# Building a nanobody around an exposed tryptophan

A tryptophan on a helix stands at the center of this site. It is broad, flat and mostly greasy, yet its ring nitrogen can still form a hydrogen bond. Leucines lie close by, and charged and polar residues ring the patch. The target is a DUF4911 domain-containing protein from a Caldilineaceae bacterium, and the binder is a nanobody, a single antibody domain that makes contact mainly through its three CDR loops.

Target sequence: MMQTTKAPPHRQVYAITVHEDLDDNLATWFGPLTVEHAQDGATTLRVPVRDQAELHGLLIKIRDLNLTIIAIVTI

Starting nanobody: EVQLLESGGGLVQAGDSLRLSCAASGRTDSTMAEGWFRQAPGKEREFVAAIFVERGRAYYADSVKGRFTISRDNAKNTVYLQMNSLKPEDTAIYYCAALAAMNPPQGTRKQFETYWGQGTQVTVSS

Computed backbone of the complex, before any changes:
Amino acid sequence: MMQTTKAPPHRQVYAITVHEDLDDNLATWFGPLTVEHAQDGATTLRVPVRDQAELHGLLIKIRDLNLTIIAIVTI
Amino acid sequence: EVQLLESGGGLVQAGDSLRLSCAASGRTDSTMAEGWFRQAPGKEREFVAAIFVERGRAYYADSVKGRFTISRDNAKNTVYLQMNSLKPEDTAIYYCAALAAMNPPQGTRKQFETYWGQGTQVTVSS
Repeated sequence: MMQTTKAPPHRQVYAITVHEDLDDNLATWFGPLTVEHAQDGATTLRVPVRDQAELHGLLIKIRDLNLTIIAIVTI
Repeated sequence: EVQLLESGGGLVQAGDSLRLSCAASGRTDSTMAEGWFRQAPGKEREFVAAIFVERGRAYYADSVKGRFTISRDNAKNTVYLQMNSLKPEDTAIYYCAALAAMNPPQGTRKQFETYWGQGTQVTVSS
């Protein structure tokens, strides 16, 4: 009954989906992340964060760009 | 279109301070953020600091937090990077950048574009 305990990486990854169509140039402003484009044109940012404070800082940055958040999920 | 002109780079010793300036001109009314990136030899360009126009918030890479300060003079259309306690690892070409909102065609989503300066060399000797 030994389970391999997988510690999360040193950062938890969040997938944040915004309504706006964003290119890779915008992503470079958020630090190390990856950009995925949905078929409907929405954009998902996959962002590793260390803690909830980093997550909230990222969300405030998205707010400061007047982007519309559709979803926030952990991966 | 935004034109960016950096100045203030140079050769300094570890522990010194240096202030970079970036003057913006052209169509700046769609600018959402202004900031600094850097590229060391053999490395990819990395984010250093940004200030977002909506609320004036500053954001920093972890490697420069507490040492670097970004600020903006709205009257001069100029952004500054005050670099304190410089380390040899800060040696890089520093690029000013501006993030602009694009005016999309009817029925398309908002798009953004980054405009880049030509860069200014900062060299920190030990």

Residues are numbered sequentially along each chain, not by an antibody scheme. The tryptophan is the target's Trp29. In the starting model, the nanobody's Ala33, Phe37, Ala50, Ala97, Leu99 and Thr114 all touched it. To one side, the nanobody's Arg55 and Arg57 paired with the target's Asp64; to the other, its Arg109 reached the target's His19, Asp40 and Gly41.

Both the structures and the effects described here come from computer prediction, not measurement, and real binding may differ.

## Leucine in place of Ala101

Ala101 sits in CDR3, and the first variant gave it a larger, greasier side chain. Predicted binding was essentially unchanged, and the parent sequence stayed as it was. Neither alanine nor leucine made a steady contact with the target, which may be why the extra bulk counted for so little.

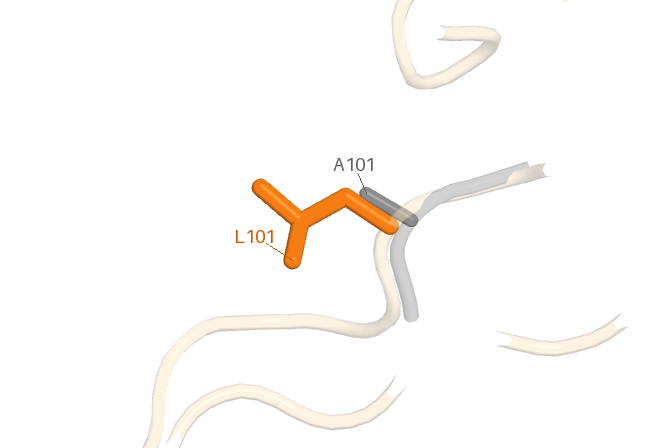
Leucine in place of Ala101, with the old side chain in gray and the new one in orange; no target residue, which would be blue, is close enough to be drawn. In every panel, a dashed line is a polar contact in that particular model; only those that persist from model to model count as bonds in the text.

## Leucine in place of Met32, alanine in place of Tyr59, glutamine in place of Leu99

This variant changed one residue in each CDR, and the combination was predicted to be damaging. In the parent, Met32 packed against the target's Leu65, Tyr59 bonded to Asp64 and to the backbone of Lys61, and Leu99 lay against Leu26, Trp29 and Leu65. The model could not settle on a reliable arrangement for the variant, so its new contacts cannot be read. Glutamine's polar end may suit that greasy pocket poorly, but the three effects cannot be separated.

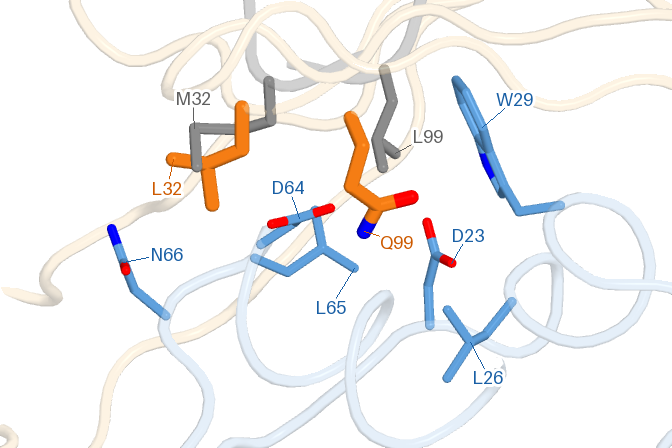
Glutamine in place of Leu99 and leucine in place of Met32, near the target's Leu26, Trp29 and Leu65.

## Tyrosine in place of Arg55, leucine in place of Ala101, leucine in place of Phe112

With these three replacements together, the nanobody was more likely to bind, by the model, and all three were carried forward. Arg55 had paired with the target's Asp64 but also sat near the like-charged Arg63; Tyr55 kept only packing against Asp64. Leu101 now rested on Asn66. Leu112 gave up Phe112's contacts with Leu26 and Leu67, kept Leu22, and gained backbone hydrogen bonds with Asp21 and Asp23. Relief from the charge clash at Arg63 may have helped, though no single replacement can take the credit.

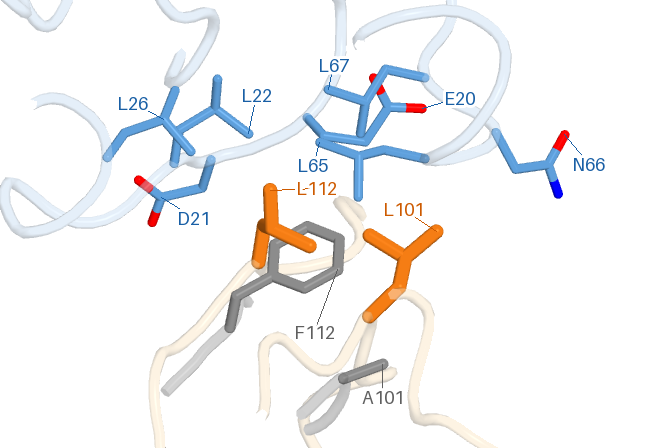
Leucines in place of Phe112 and Ala101, near the target's Leu22, Leu26 and Asn66.

## Histidine in place of Glu54, tyrosine in place of Leu101, threonine in place of Arg109

Predicted affinity fell against the new parent. There, Arg109 formed a salt bridge with the target's Asp40, bonded to His19 and to the backbones of both residues, and packed along Gly41 and Ala42. Thr109 only grazed Asp21. Tyr101 exchanged Asn66 for Glu20, while His54 stayed on the fringe. Threonine is short and uncharged, so the lost arginine contacts are a plausible cause, but the other two changes cloud the picture.

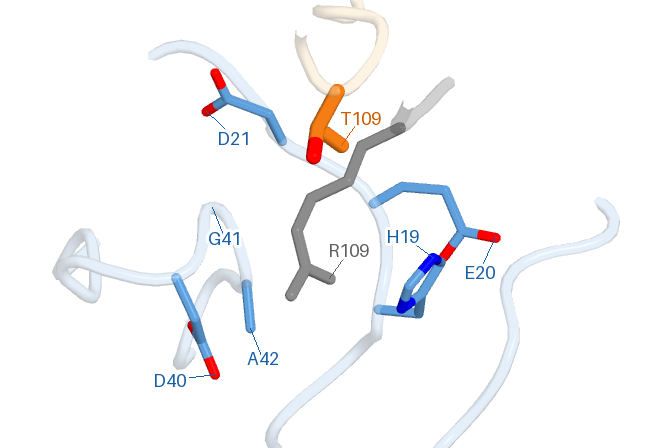
Threonine in place of Arg109, near the target's His19, Asp40 and Gly41.

## Tryptophan in place of Tyr55, proline in place of Arg109, proline in place of Leu112

This trio was also predicted to be damaging. Trp55 did well on paper, packing against the target's Asp64 and adding a hydrogen bond to it. Pro109, however, made no steady contact, and Pro112 merely brushed Asn25 and Leu26. The backbone bonds from positions 110 and 112 to the target disappeared. Proline has no backbone N–H to offer, which may have contributed, although the three replacements were tested only together.

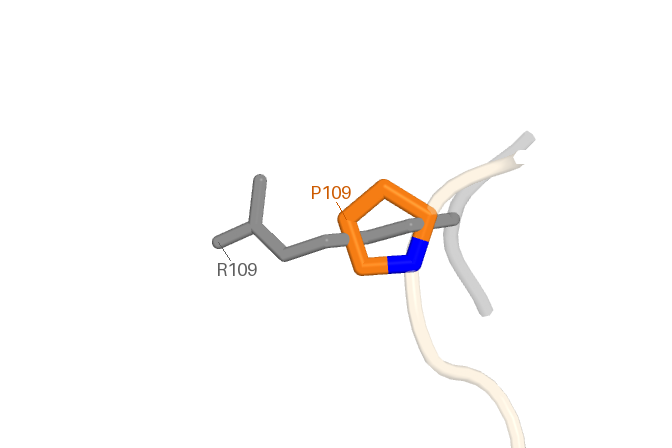
Proline in place of Arg109, with the old binder laid onto the new pose; no target residue is close enough to be drawn.

## Phenylalanine in place of Leu112

This single replacement put back the starting design's residue, and predicted binding was reduced. Phe112 packed on the target's Leu22 and Leu26, one leucine more than Leu112 had managed. In exchange, the backbone bonds with Asp21 and Asp23 were lost, as was the neighboring Thr114's backbone bond to Asp23. The larger ring may have shifted the loop out of that pairing.

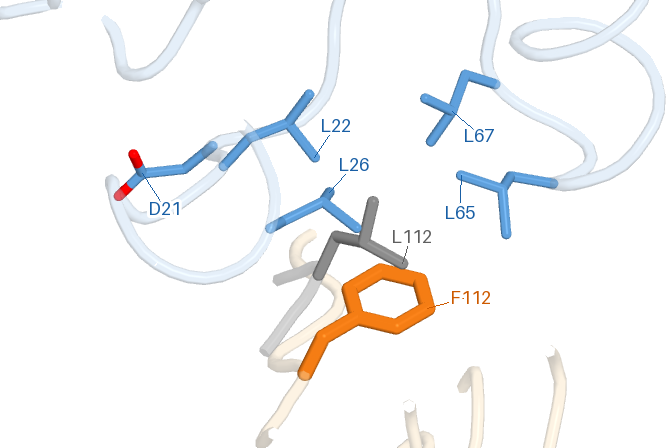
Phenylalanine in place of Leu112, near the target's Asp21, Leu22 and Leu26.

## Valine in place of Leu99

Leu99 sat in the middle of CDR3, against the target's Trp29 and Leu65. With valine there, the variant was less likely to bind, by the model. Val99 still packed on Trp29 and picked up Leu26, but it let go of Leu65. Valine is one carbon shorter than leucine, and that may have left the pocket underfilled.

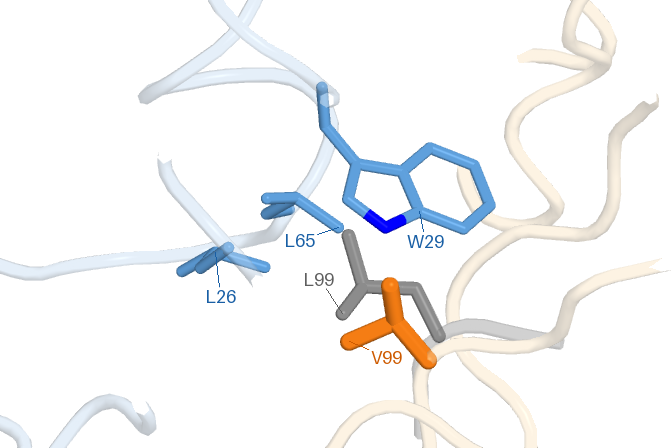
Valine in place of Leu99, near the target's Leu26, Trp29 and Leu65.

## Glycine in place of Leu99

Removing the side chain at this position altogether was predicted to be damaging too. Gly99 scarcely met the target's Trp29 and lost Leu65. Ala33 regained its packing on Trp29 and Arg109 added packing on Asp40, but this did not make up the difference. With no side chain, glycine probably left a gap where leucine had been.

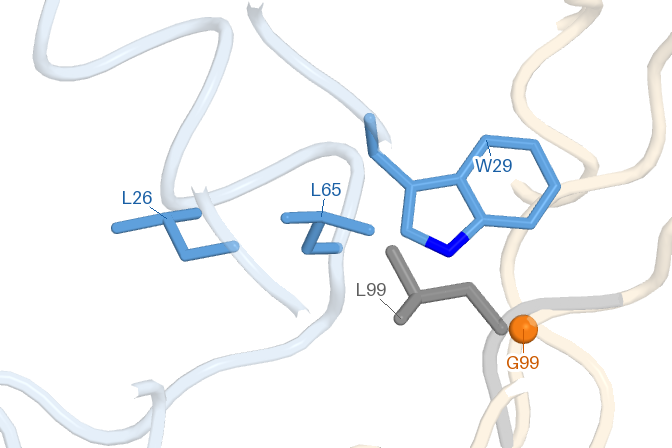
Glycine in place of Leu99, near the target's Trp29 and Leu65.

## Proline in place of Leu101

Predicted affinity fell with this replacement. Leu101 had packed against the target's Asn66, and Pro101 touched nothing steadily. Nearby, Thr114 lost its packing on Asn25. Proline's rigid ring may have kept this stretch of CDR3 from settling as before.

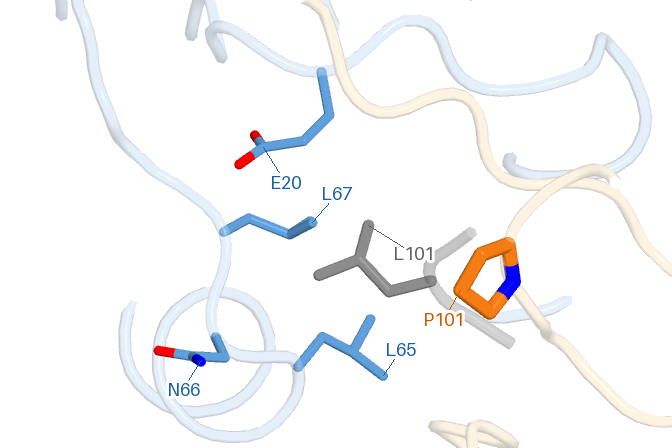
Proline in place of Leu101, near the target's Asn66 and Leu67.

## Glycine in place of Glu54, phenylalanine in place of Tyr55, glycine in place of Arg109

This combination was predicted to be severely damaging. The CDR2 changes looked harmless by their contacts: Gly54 gained a backbone hydrogen bond with the target's Asp64, and Phe55 packed on both Arg63 and Asp64. Gly109, by contrast, only skimmed His19, and the salt bridge with Asp40 was gone. Losing arginine's charge and reach is the likeliest reason, though not an isolated one.

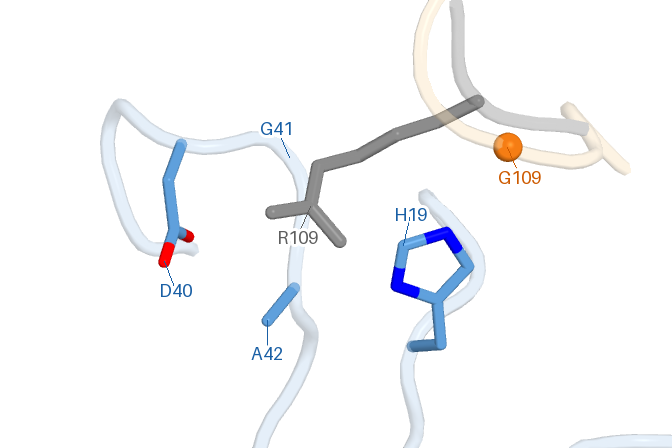
Glycine in place of Arg109, near the target's His19, Asp40 and Gly41.

## Serine in place of Leu99

Here the greasy side chain gave way to a small polar one, and predicted binding was reduced. Ser99 did form a hydrogen bond to the target's Trp29, but Thr114 lost both its bond to that residue and its packing there, and contact with Leu65 vanished. One polar bond seems a poor substitute for greasy surface at this spot.

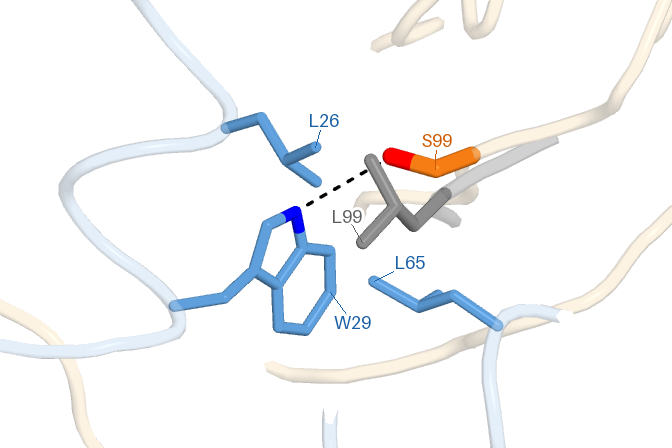
Serine in place of Leu99, near the target's Trp29 and Leu65.

## Tyrosine in place of Thr114

This replacement, near the end of CDR3, was predicted to be advantageous, and it was carried forward. Thr114 had packed on the target's Asn25 and Trp29, with hydrogen bonds to Trp29 and, through its own backbone, to Asp23. Tyr114 covered Asp23, Asn25, Leu26 and Trp29, and bonded to Asp23 and to the backbone of Leu26. Leu112 lost its backbone bond with Asp23. A large aromatic ring with a hydroxyl can pack and hydrogen bond at once, which probably suits this mixed surface.

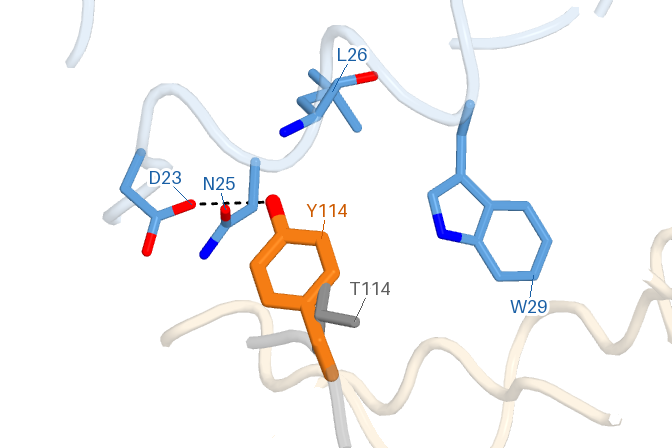
Tyrosine in place of Thr114, near the target's Asp23, Asn25, Leu26 and Trp29.

## Isoleucine in place of Leu99

The model expected this variant to bind better than its parent, so isoleucine joined the parent sequence. Its listed contacts do not explain why: Ile99 packed on the target's Trp29 and Leu65, just as Leu99 had. Elsewhere, Trp116 gained packing on Thr28, while Met32 and Glu54 lost contacts with Asn66. Isoleucine is as large as leucine but branches closer to the backbone, so a better fit is possible, though unproven.

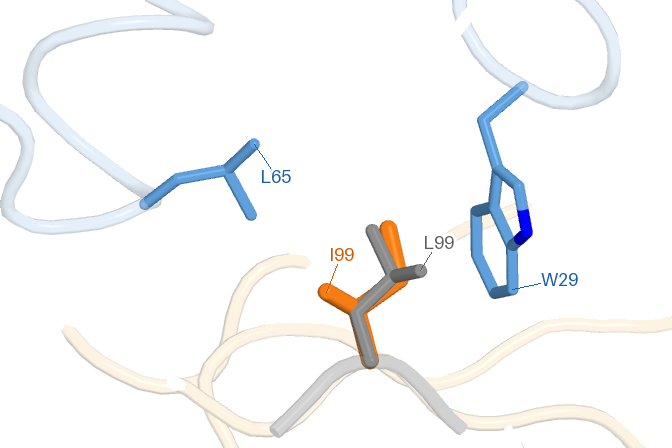
Isoleucine in place of Leu99, near the target's Trp29 and Leu65.

## Threonine in place of Met32

In CDR1, this replacement was predicted to be tolerated, with no real gain or loss, and methionine stayed. Thr32 still packed on the target's Leu65. That shared contact may be all the position needs to supply.

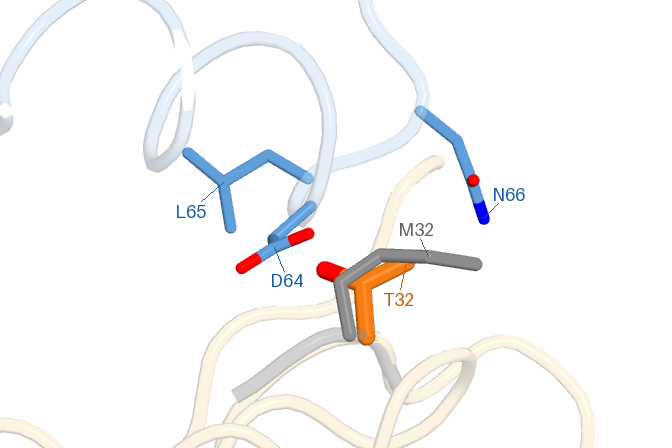
Threonine in place of Met32, near the target's Asp64, Leu65 and Asn66.

## Leucine in place of Ala97, Ala98 and Tyr114

Three leucines in CDR3 were together predicted to be severely damaging. Ala97 had packed on the target's Trp29, but Leu97 and Leu98 made no steady contact. Leu114 held on to Asn25 and Leu26 while losing Trp29 and the bond to Leu26's backbone. Leucine may be too bulky beside the tryptophan at 97 and 98, and it lacks tyrosine's hydroxyl at 114; the shares of blame are unknown.

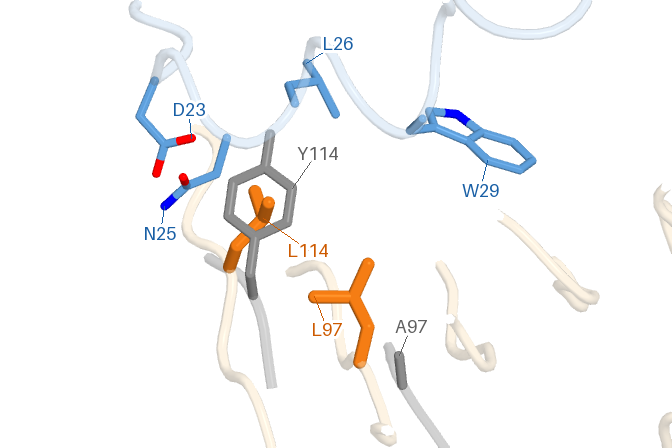
Leucines in place of Tyr114 and Ala97, near the target's Asn25, Leu26 and Trp29.

## Valine in place of Ala33, glutamine in place of Tyr55, valine in place of Tyr59

Predicted binding was about the same, so none of these was kept. Val33 packed more firmly on the target's Trp29 and Leu65, and Gln55 gained a hydrogen bond to Asp64. Against that, Val59 lost Tyr59's packing on Lys61, and Ala50 lost Trp29. Gains and losses may have canceled out.

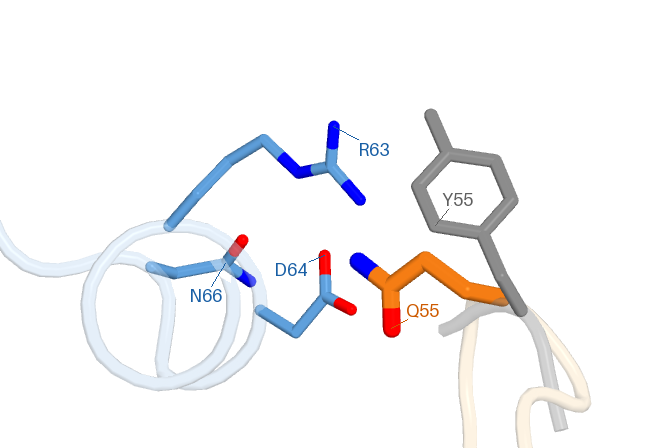
Glutamine in place of Tyr55, near the target's Arg63, Asp64 and Asn66.

## Leucine in place of Tyr55

This replacement, too, was predicted to be tolerated, and the parent sequence stood. Both Tyr55 and Leu55 only grazed the target's Arg63 and Asp64. A side chain with so little contact probably has little to lose.

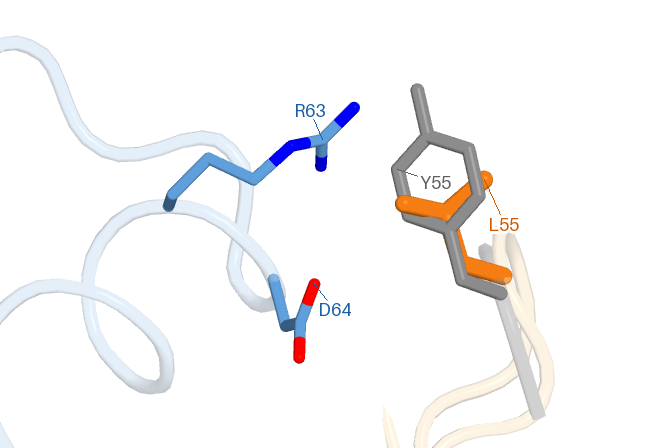
Leucine in place of Tyr55, near the target's Arg63 and Asp64.

## The best design

The best design was the parent carrying Tyr55, Ile99, Leu101, Leu112 and Tyr114. Its predicted binding was far better than the starting nanobody's, and the model was confident of its interface.

Final nanobody: EVQLLESGGGLVQAGDSLRLSCAASGRTDSTMAEGWFRQAPGKEREFVAAIFVEYGRAYYADSVKGRFTISRDNAKNTVYLQMNSLKPEDTAIYYCAAIALMNPPQGTRKQLEYYWGQGTQVTVSS

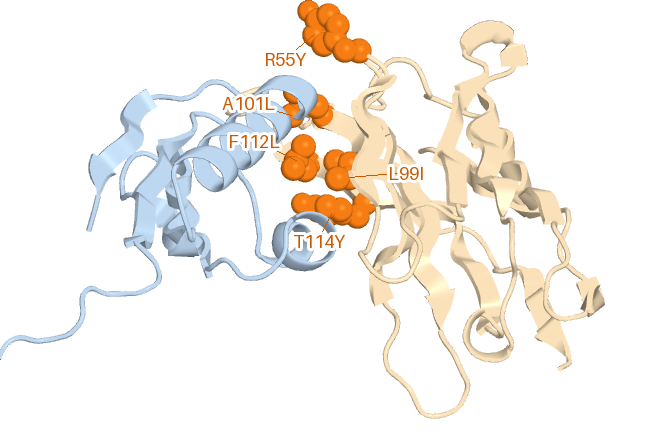
The whole final complex, with the target in pale blue, the nanobody in pale orange, and the side chains that differ from the start as orange spheres.

## What this target wants from a binder

The predictions favor a greasy CDR3 core against the target's Trp29 and Leu65. Position 99 was the most exacting: isoleucine did best, leucine came next, and valine, serine and glycine each fell short. Small alanines at 97 and 98 look worth keeping, though their enlargement was tested only alongside a change at 114.

At 114, the predictions favor tyrosine, which packs and hydrogen bonds around Trp29 and Leu26. At 112, leucine was preferred to phenylalanine, and at 101, leucine to proline. Leucine at 101 did nothing measurable by itself in the starting design, so its value seems to depend on its surroundings.

A long, positively charged side chain at 109 appears valuable beside His19 and Asp40. Every variant without that arginine was predicted to do worse, but always with other changes present.

Positions 32 and 55 look forgiving: threonine at 32 and leucine at 55 were each tolerated alone. Valine at 59 passed only in company. What the predictions advise against is shrinking or adding polarity at 99, and placing proline at 101.